# Fitting a minibinder to a sigma factor domain

This site poses a problem of mixed chemistry: leucine, isoleucine and proline side chains lie beside arginine, lysine and acidic ones on a helical surface. A binder must cover the greasy parts while accommodating the charges. The target is an RNA polymerase sigma factor 70 region 4 type 2 domain-containing protein from Alphaproteobacteria, and the binder has 66 residues.

Target sequence: MTTITHELATYIPQLRRYARALTGTQRGGDAYVKLCLETYLAEPERIQSGGDPRVQLYSLFHDVWSVVALTLPNIDEGGDADNDPLADGLQALPVLKRQILLLTRLEGFSISQTGDILGIDAEDVVRRRDEASLLLRRRLIDRQIALHAEVDEDEEVNGVALPGFHARNGHRSLNGNLRFS

Starting binder: MELSKFEKFLKEFQDFVDEIKKGNNPKISKEKLKEFFDKGYDLVFKDEADDELYIEFFSFIFSFAQ

In silico complex, binder last:
Amino acid sequence: MTTITHELATYIPQLRRYARALTGTQRGGDAYVKLCLETYLAEPERIQSGGDPRVQLYSLFHDVWSVVALTLPNIDEGGDADNDPLADGLQALPVLKRQILLLTRLEGFSISQTGDILGIDAEDVVRRRDEASLLLRRRLIDRQIALHAEVDEDEEVNGVALPGFHARNGHRSLNGNLRFS
Amino acid sequence: MELSKFEKFLKEFQDFVDEIKKGNNPKISKEKLKEFFDKGYDLVFKDEADDELYIEFFSFIFSFAQ
């Protein structure tokens, strides 16, 4: 028999994935996750058995993120997103658009659920998601073009382009499940 | 024999819970719950954390928040 507290705990790995993708680093993401869980310990009534526990957990995370982002400086100046073009593109997006893409495409929330989590209308979610998808797609294409131009200028020796511009390390929770069309 | 830091923490936590249950009011104070949360978090919530391990830990500690 599964209690609500056990069910919430089973979503923590997914929340870590979302937080890492949102902040760009594991440590930055985990700092927000810790604050979210601490808030739940102090105020367990913020998640109630009558609603969807996963949606409520992510909504609580968003509440915490919103407060902390207003009151603490960004510590991640120049993050190390150089090795993953998708991570680079996500970090270049305005944060609300990044959140919408991640919640809908990485975390699989519906438009309505995403709106509930972020405190915005479903119509706004759709519009901003579409803008975010277009913006991310353009940034990935532009980076790919720039990388190709650099290879051409540096290379007079071989003539064989290396195809692995986004597969350096195999770090992966960001790129396995995202779909763009 | 040497127990891992996490196993020692779990034993300490279980012993504390057992003592609370013997008392007249078997509730953990918010301060004590936060203390155990902080200790456990640092042991489980590392880069190589085993998902099953920390799901079990957080499921357990959250049960006392209600």

All structures here are computer predictions, and every outcome is calculated from the modelled interface rather than measured.

At the start, the binder's helix 2 runs along target D30 to L41, while helix 3 covers target T5 to P13 and reaches L37 and Y40. Each candidate is built on the current lead and compared with it. Target residues are marked as such; all others belong to the binder.

## Helices 2 and 3 across the hydrophobic face

Problem 1. Identify the predicted impact of D42->T, I55->L, I61->W and A65->I on binding strength.

Solution. Predicted strength falls sharply. In the starting design, I55 rests on target A9 and T10, and A65 on target L41 and P44, while D42 and I61 only graze the target. The candidate has no reliable docked position. Larger side chains at 61 and 65 might crowd target L41, but no swap is isolated.

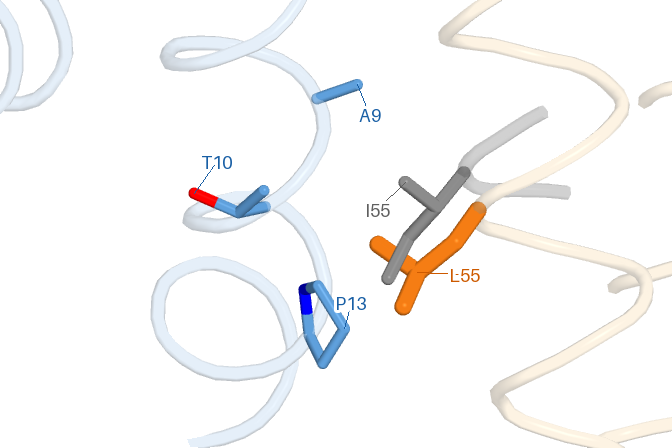
I55->L beside target A9, T10 and P13, with the old side chain gray, the new one orange and target residues blue. In every panel, a dashed line is a polar contact in that particular model; the text follows the consensus of the predictions, so the two can differ.

Problem 2. Is the F45->W candidate predicted to bind more strongly than the current lead?

Solution. Yes, it is predicted to be far stronger. F45, on helix 2, lies against target I12, R16, D30 and V33. Tryptophan keeps these contacts, reaches target L37 and hydrogen-bonds to target D30. Its larger ring and NH donor plausibly suit this partly greasy, partly charged patch. S59 also gains a hydrogen bond to target H6, while Y41 loses one to the target D30 backbone. This becomes the current lead.

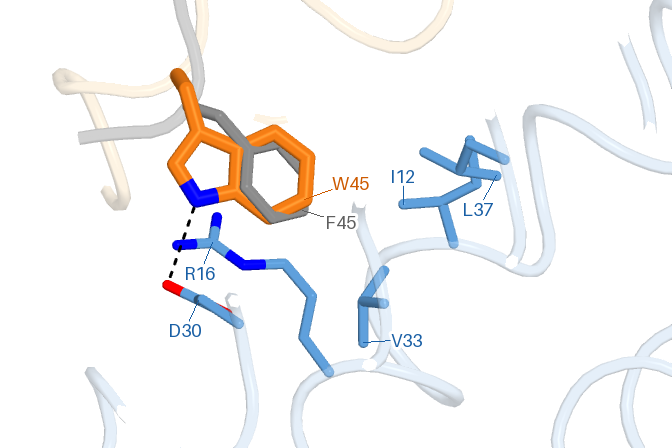
F45->W among target I12, R16, D30, V33 and L37.

Problem 3. If F37->L, D51->N, F58->H and I61->L were made, would the modelled grip loosen?

Solution. Yes, the modelled grip loosens greatly. In the lead, F37 covers target K34, L37, E38 and L41, D51 touches target P13, and I61 brushes target L41. F58 sits on target I12 and L37, where polar histidine may fit poorly. The model cannot place this candidate with confidence, so the cause remains uncertain.

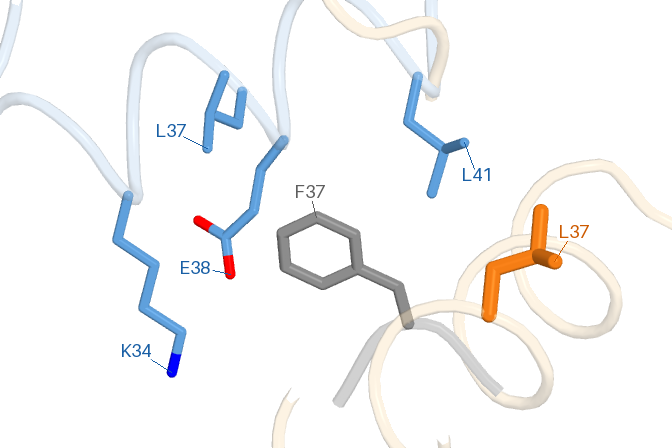
F37->L, laid onto the earlier design's pose, near target K34, L37, E38 and L41.

Problem 4. Does Y41->W cost anything in predicted binding?

Solution. There is no cost; predicted binding holds. Y41, on helix 2, touches target K34, and tryptophan adds target D30 and V33. However, neighbouring W45 loses target I12 and V33, so the two rings may be trading the same surface. The swap is not kept.

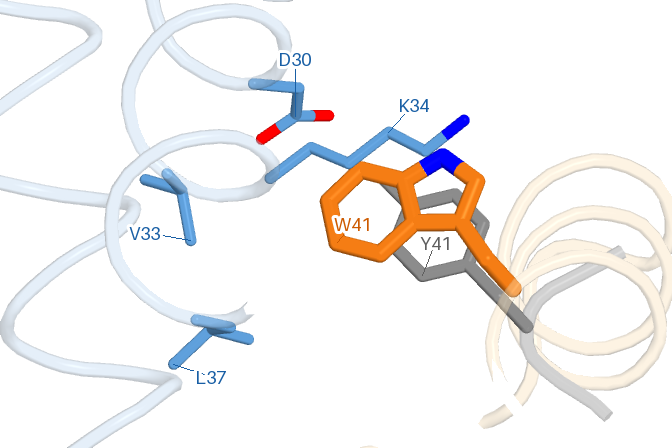
Y41->W beside target D30, V33, K34 and L37.

Problem 5. Do E48->R, F58->M, F62->M and Q66->L reduce predicted binding?

Solution. Yes, they greatly reduce predicted binding. The swaps remove the F58 ring from target I12 and L37, the F62 ring from target T5, L37, Y40 and L41, and Q66's hydrogen bond to target Y40. They also put a positive charge in the loop near target R16. No trustworthy complex emerges to separate these effects.

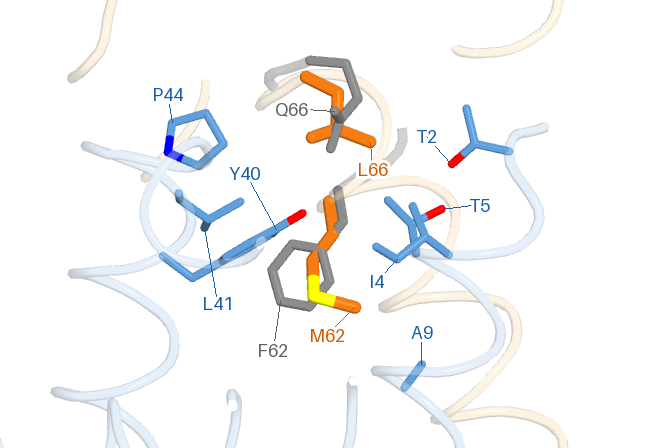
F62->M and Q66->L near target T5, A9, Y40, L41 and P44.

Problem 6. Identify the predicted impact of I20->V, Y41->W, Y54->W and I61->L.

Solution. Predicted binding strength increases. W41 again spans target D30, V33 and K34. On helix 3, W54 keeps target I12 and exchanges target P13 for R16, while L61 settles against target L41, which isoleucine only brushed. Position 20 makes no lasting contact. W45 shifts from target I12, R16 and V33 toward target R27. Since Y41->W alone changed little, the gain probably needs at least one companion swap. All four enter the current lead.

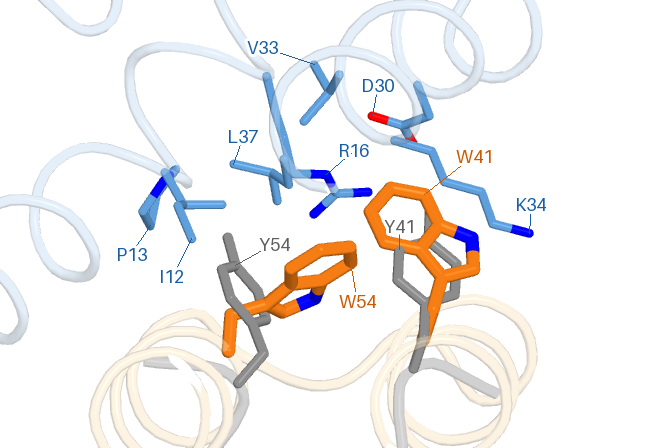
Y54->W and Y41->W near target I12, P13, R16, D30, V33 and K34.

## The binder's ends and the charged edge

Problem 7. Is the Q66->R candidate a stronger predicted binder than the current lead?

Solution. No, the two are predicted to be about equivalent. Terminal Q66 now only skims target P44, and arginine skims target T2 as well. The new charge finds no salt-bridge partner on the target, and the lead stands.

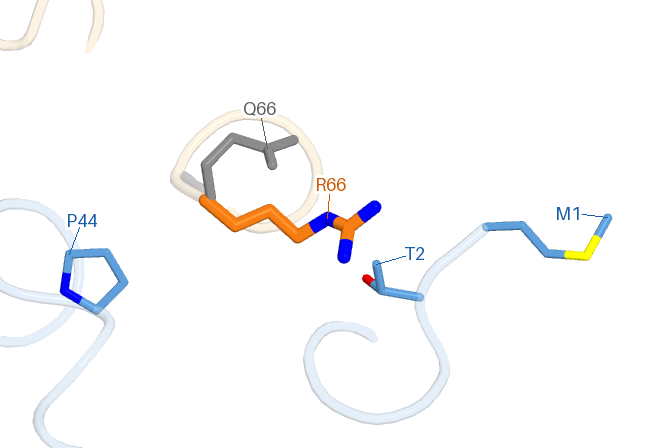
Q66->R near target M1, T2 and P44.

Problem 8. If L3->M and F37->H were made, would the binder be expected to lose grip?

Solution. No, its expected grip stays about the same. Position 3 is off the interface. H37 retains phenylalanine's contacts with target K34, L37, E38 and L41, suggesting that a polar ring is tolerated between these charges and leucines. Neither swap is adopted here.

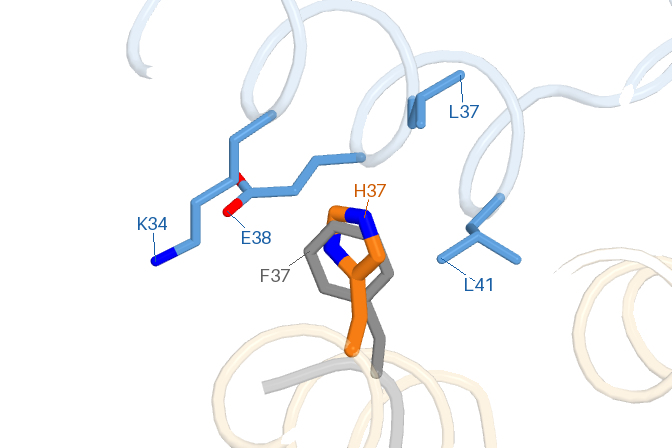
F37->H against target K34, L37, E38 and L41.

Problem 9. Does D38->Y cost any predicted binding?

Solution. No, predicted binding holds. D38, on helix 2, sits near the like charge of target E38. Tyrosine removes that pairing, hydrogen-bonds to target E38 and lies against it and target K34. The contacts look better but do not explain the level result. D38 stays.

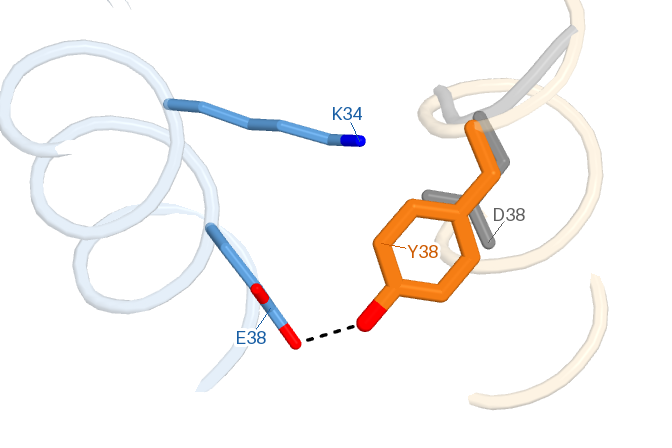
D38->Y beside target K34 and E38.

## The surface from target A9 to L41

Problem 10. Do D15->K and I55->T reduce binding in the model?

Solution. Yes, modelled binding drops. Position 15, on helix 1, has no persistent target contact. I55 covers target A9, T10 and P13, whereas the smaller, more polar threonine misses P13. Lost nonpolar cover is a likely cause, though the charge reversal could contribute. The lead is unchanged.

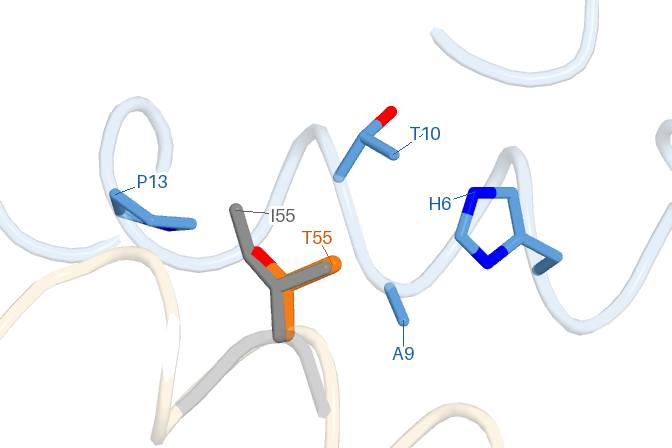
I55->T near target H6, A9, T10 and P13.

Problem 11. Identify the predicted impact of F37->L and D51->W.

Solution. Predicted binding strength decreases. Leucine keeps target L37, E38 and L41 but loses target K34. W51, on helix 3, keeps target P13 and adds R16, while W54 loses target R16 and I55 loses target P13. The new tryptophan may displace its neighbours, or position 37 may prefer a ring. Both swaps are dropped.

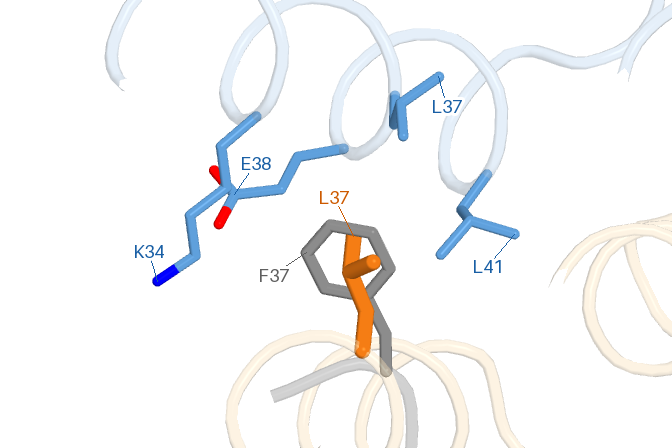
F37->L beside target K34, L37, E38 and L41.

Problem 12. Do W45->I, I55->T, A65->M and Q66->P make a stronger predicted binder?

Solution. No, the prediction is weaker. I45 touches target D30 but gives up tryptophan's hydrogen bond and its contact with target R27. T55 again misses target P13, and P66 has no stable contact. M65 presses on target Y40, L41 and P44, yet L61 loses target L41 and F62 loses target L37. I55->T recurs from candidate 10, making it a suspect. The lead stands.

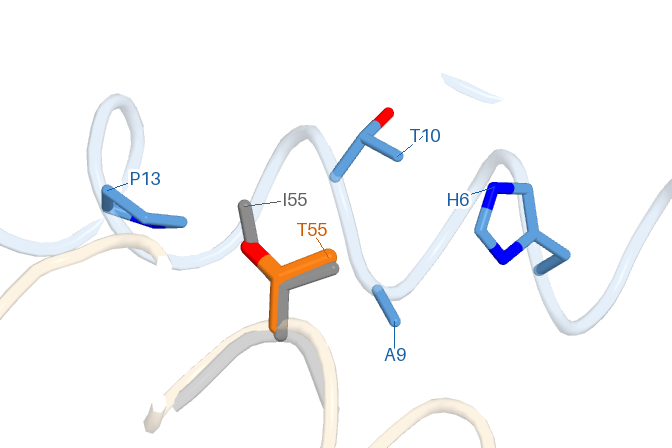
I55->T alongside target H6, A9, T10 and P13.

Problem 13. If F37->H and W45->I were made, would the predicted grip loosen?

Solution. No, the predicted grip tightens. H37 preserves the contacts with target K34, L37, E38 and L41. I45 keeps only target D30, without a hydrogen bond, but W41 spreads onto target I12 and R16. With tryptophan now at 41, a smaller neighbour may give that ring room. Neither swap is tested alone, so the credit goes to the pair, which joins the current lead.

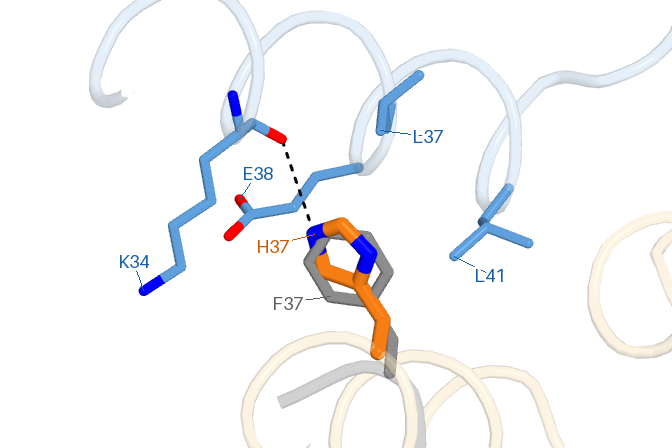
F37->H among target K34, L37, E38 and L41.

## The aromatic contacts and the helices around them

Problem 14. Do H37->N, W41->M, E56->K and F62->Y cost any predicted binding?

Solution. Yes, much predicted binding is lost. Asparagine removes the ring beside target E38 and L41, and methionine replaces the broad W41 surface spanning target I12, R16 and D30 to L37. Tyrosine adds a hydroxyl where F62 meets target L8, A9 and I12. E56 is off the interface. The docking is too uncertain to assign blame.

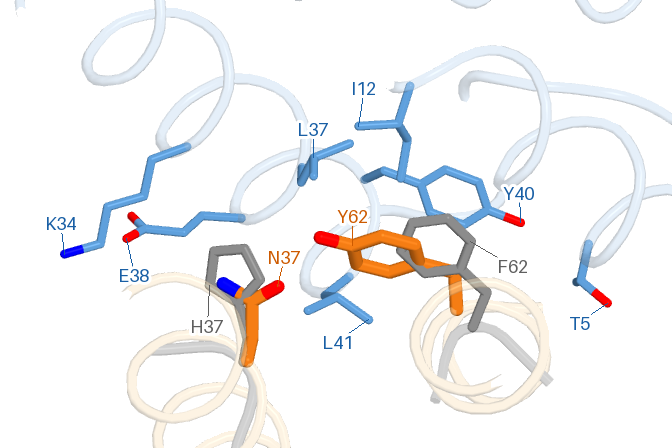
F62->Y and H37->N, laid onto the earlier design's pose, near target T5, I12, K34, L37, E38, Y40 and L41.

Problem 15. Do D38->F, W54->V, I55->F and S59->Q reduce predicted binding?

Solution. Yes, predicted binding falls steeply. In the lead, D38 forms a salt bridge with target K34, W54 covers target I12 and P13, I55 fits target A9, T10 and P13, and S59 hydrogen-bonds to target H6. Resizing all four may spoil the fit, but the candidate yields no dependable arrangement to inspect.

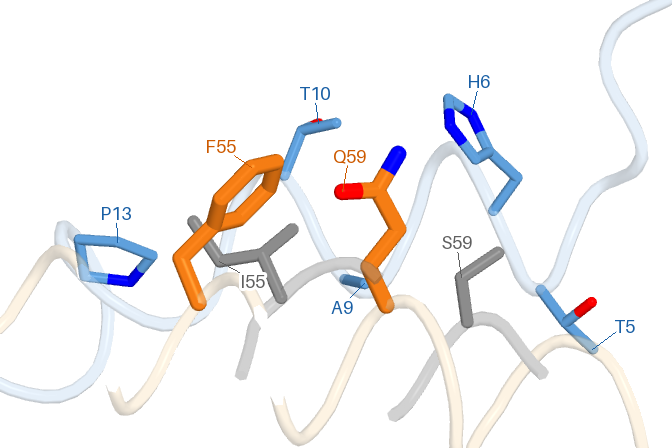
I55->F and S59->Q near target T5, H6, A9, T10 and P13.

Problem 16. Identify the predicted impact of F6->T and K8->E.

Solution. Predicted binding strength decreases. Neither helix 1 position holds a target contact before or after, and the only loss is K30's packing against target A42. The contacts explain little; losing F6 might disturb the binder's own core. Neither swap is kept.

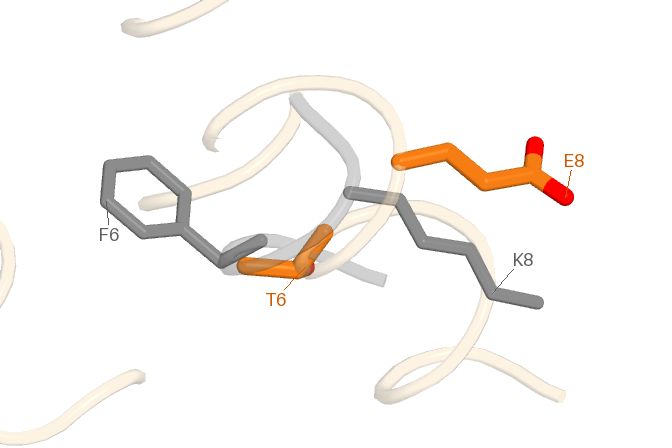
F6->T and K8->E, with no target residue close enough to be drawn.

Problem 17. Do K30->M, V44->W, F62->L and Q66->Y give a stronger predicted binder?

Solution. No, predicted binding is about equivalent. M30 lies on target L41 and A42 but loses lysine's backbone hydrogen bond. W44 reaches target I12, P13 and R16, where valine only grazed R16. L62 keeps just target T5 and Y40, and Y66 remains peripheral. Gains and losses may cancel, and the lead stays.

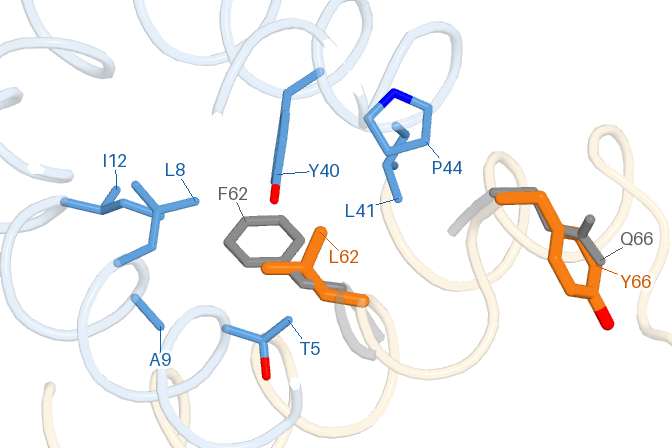
F62->L and Q66->Y near target T5, L8, A9, I12, Y40, L41 and P44.

## What this target wants

The best design is candidate 13, carrying I20->V, F37->H, Y41->W, F45->I, Y54->W and I61->L relative to the start. Its interface is confidently modelled, and its predicted binding is far better than the starting design's.

Final binder: MELSKFEKFLKEFQDFVDEVKKGNNPKISKEKLKEFHDKGWDLVIKDEADDELWIEFFSFLFSFAQ

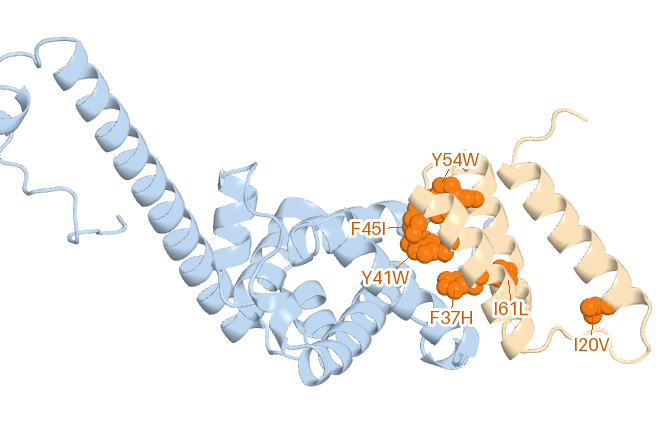
The final complex, with the target pale blue, the binder pale orange and side chains that differ from the start as orange spheres.

On helix 2, the predictions favor a ring at 37, histidine or phenylalanine, over target K34, L37, E38 and L41. They also favor a tryptophan on the patch around target I12, R16, D30 and V33: either W45 beside Y41 or, in the best design, W41 beside the smaller I45. At the edge, K30 hydrogen-bonds to the target A42 backbone, and K34 and D38 pair with target E38 and K34 respectively, though tyrosine serves equally at 38.

On helix 3, they favor nonpolar cover: W54 and F58 on target I12, I55 over target A9, T10 and P13, L61 on target L41, and F62 between target T5, I12 and Y40. Small, polar S59 hydrogen-bonds to target H6.

The predictions argue against threonine at 55, leucine at 37, replacing several interface rings at once, and assuming helix 1 is free to change, although all these warnings come from combined swaps. Extra contacts alone, especially at the tail, bring no dependable predicted gain.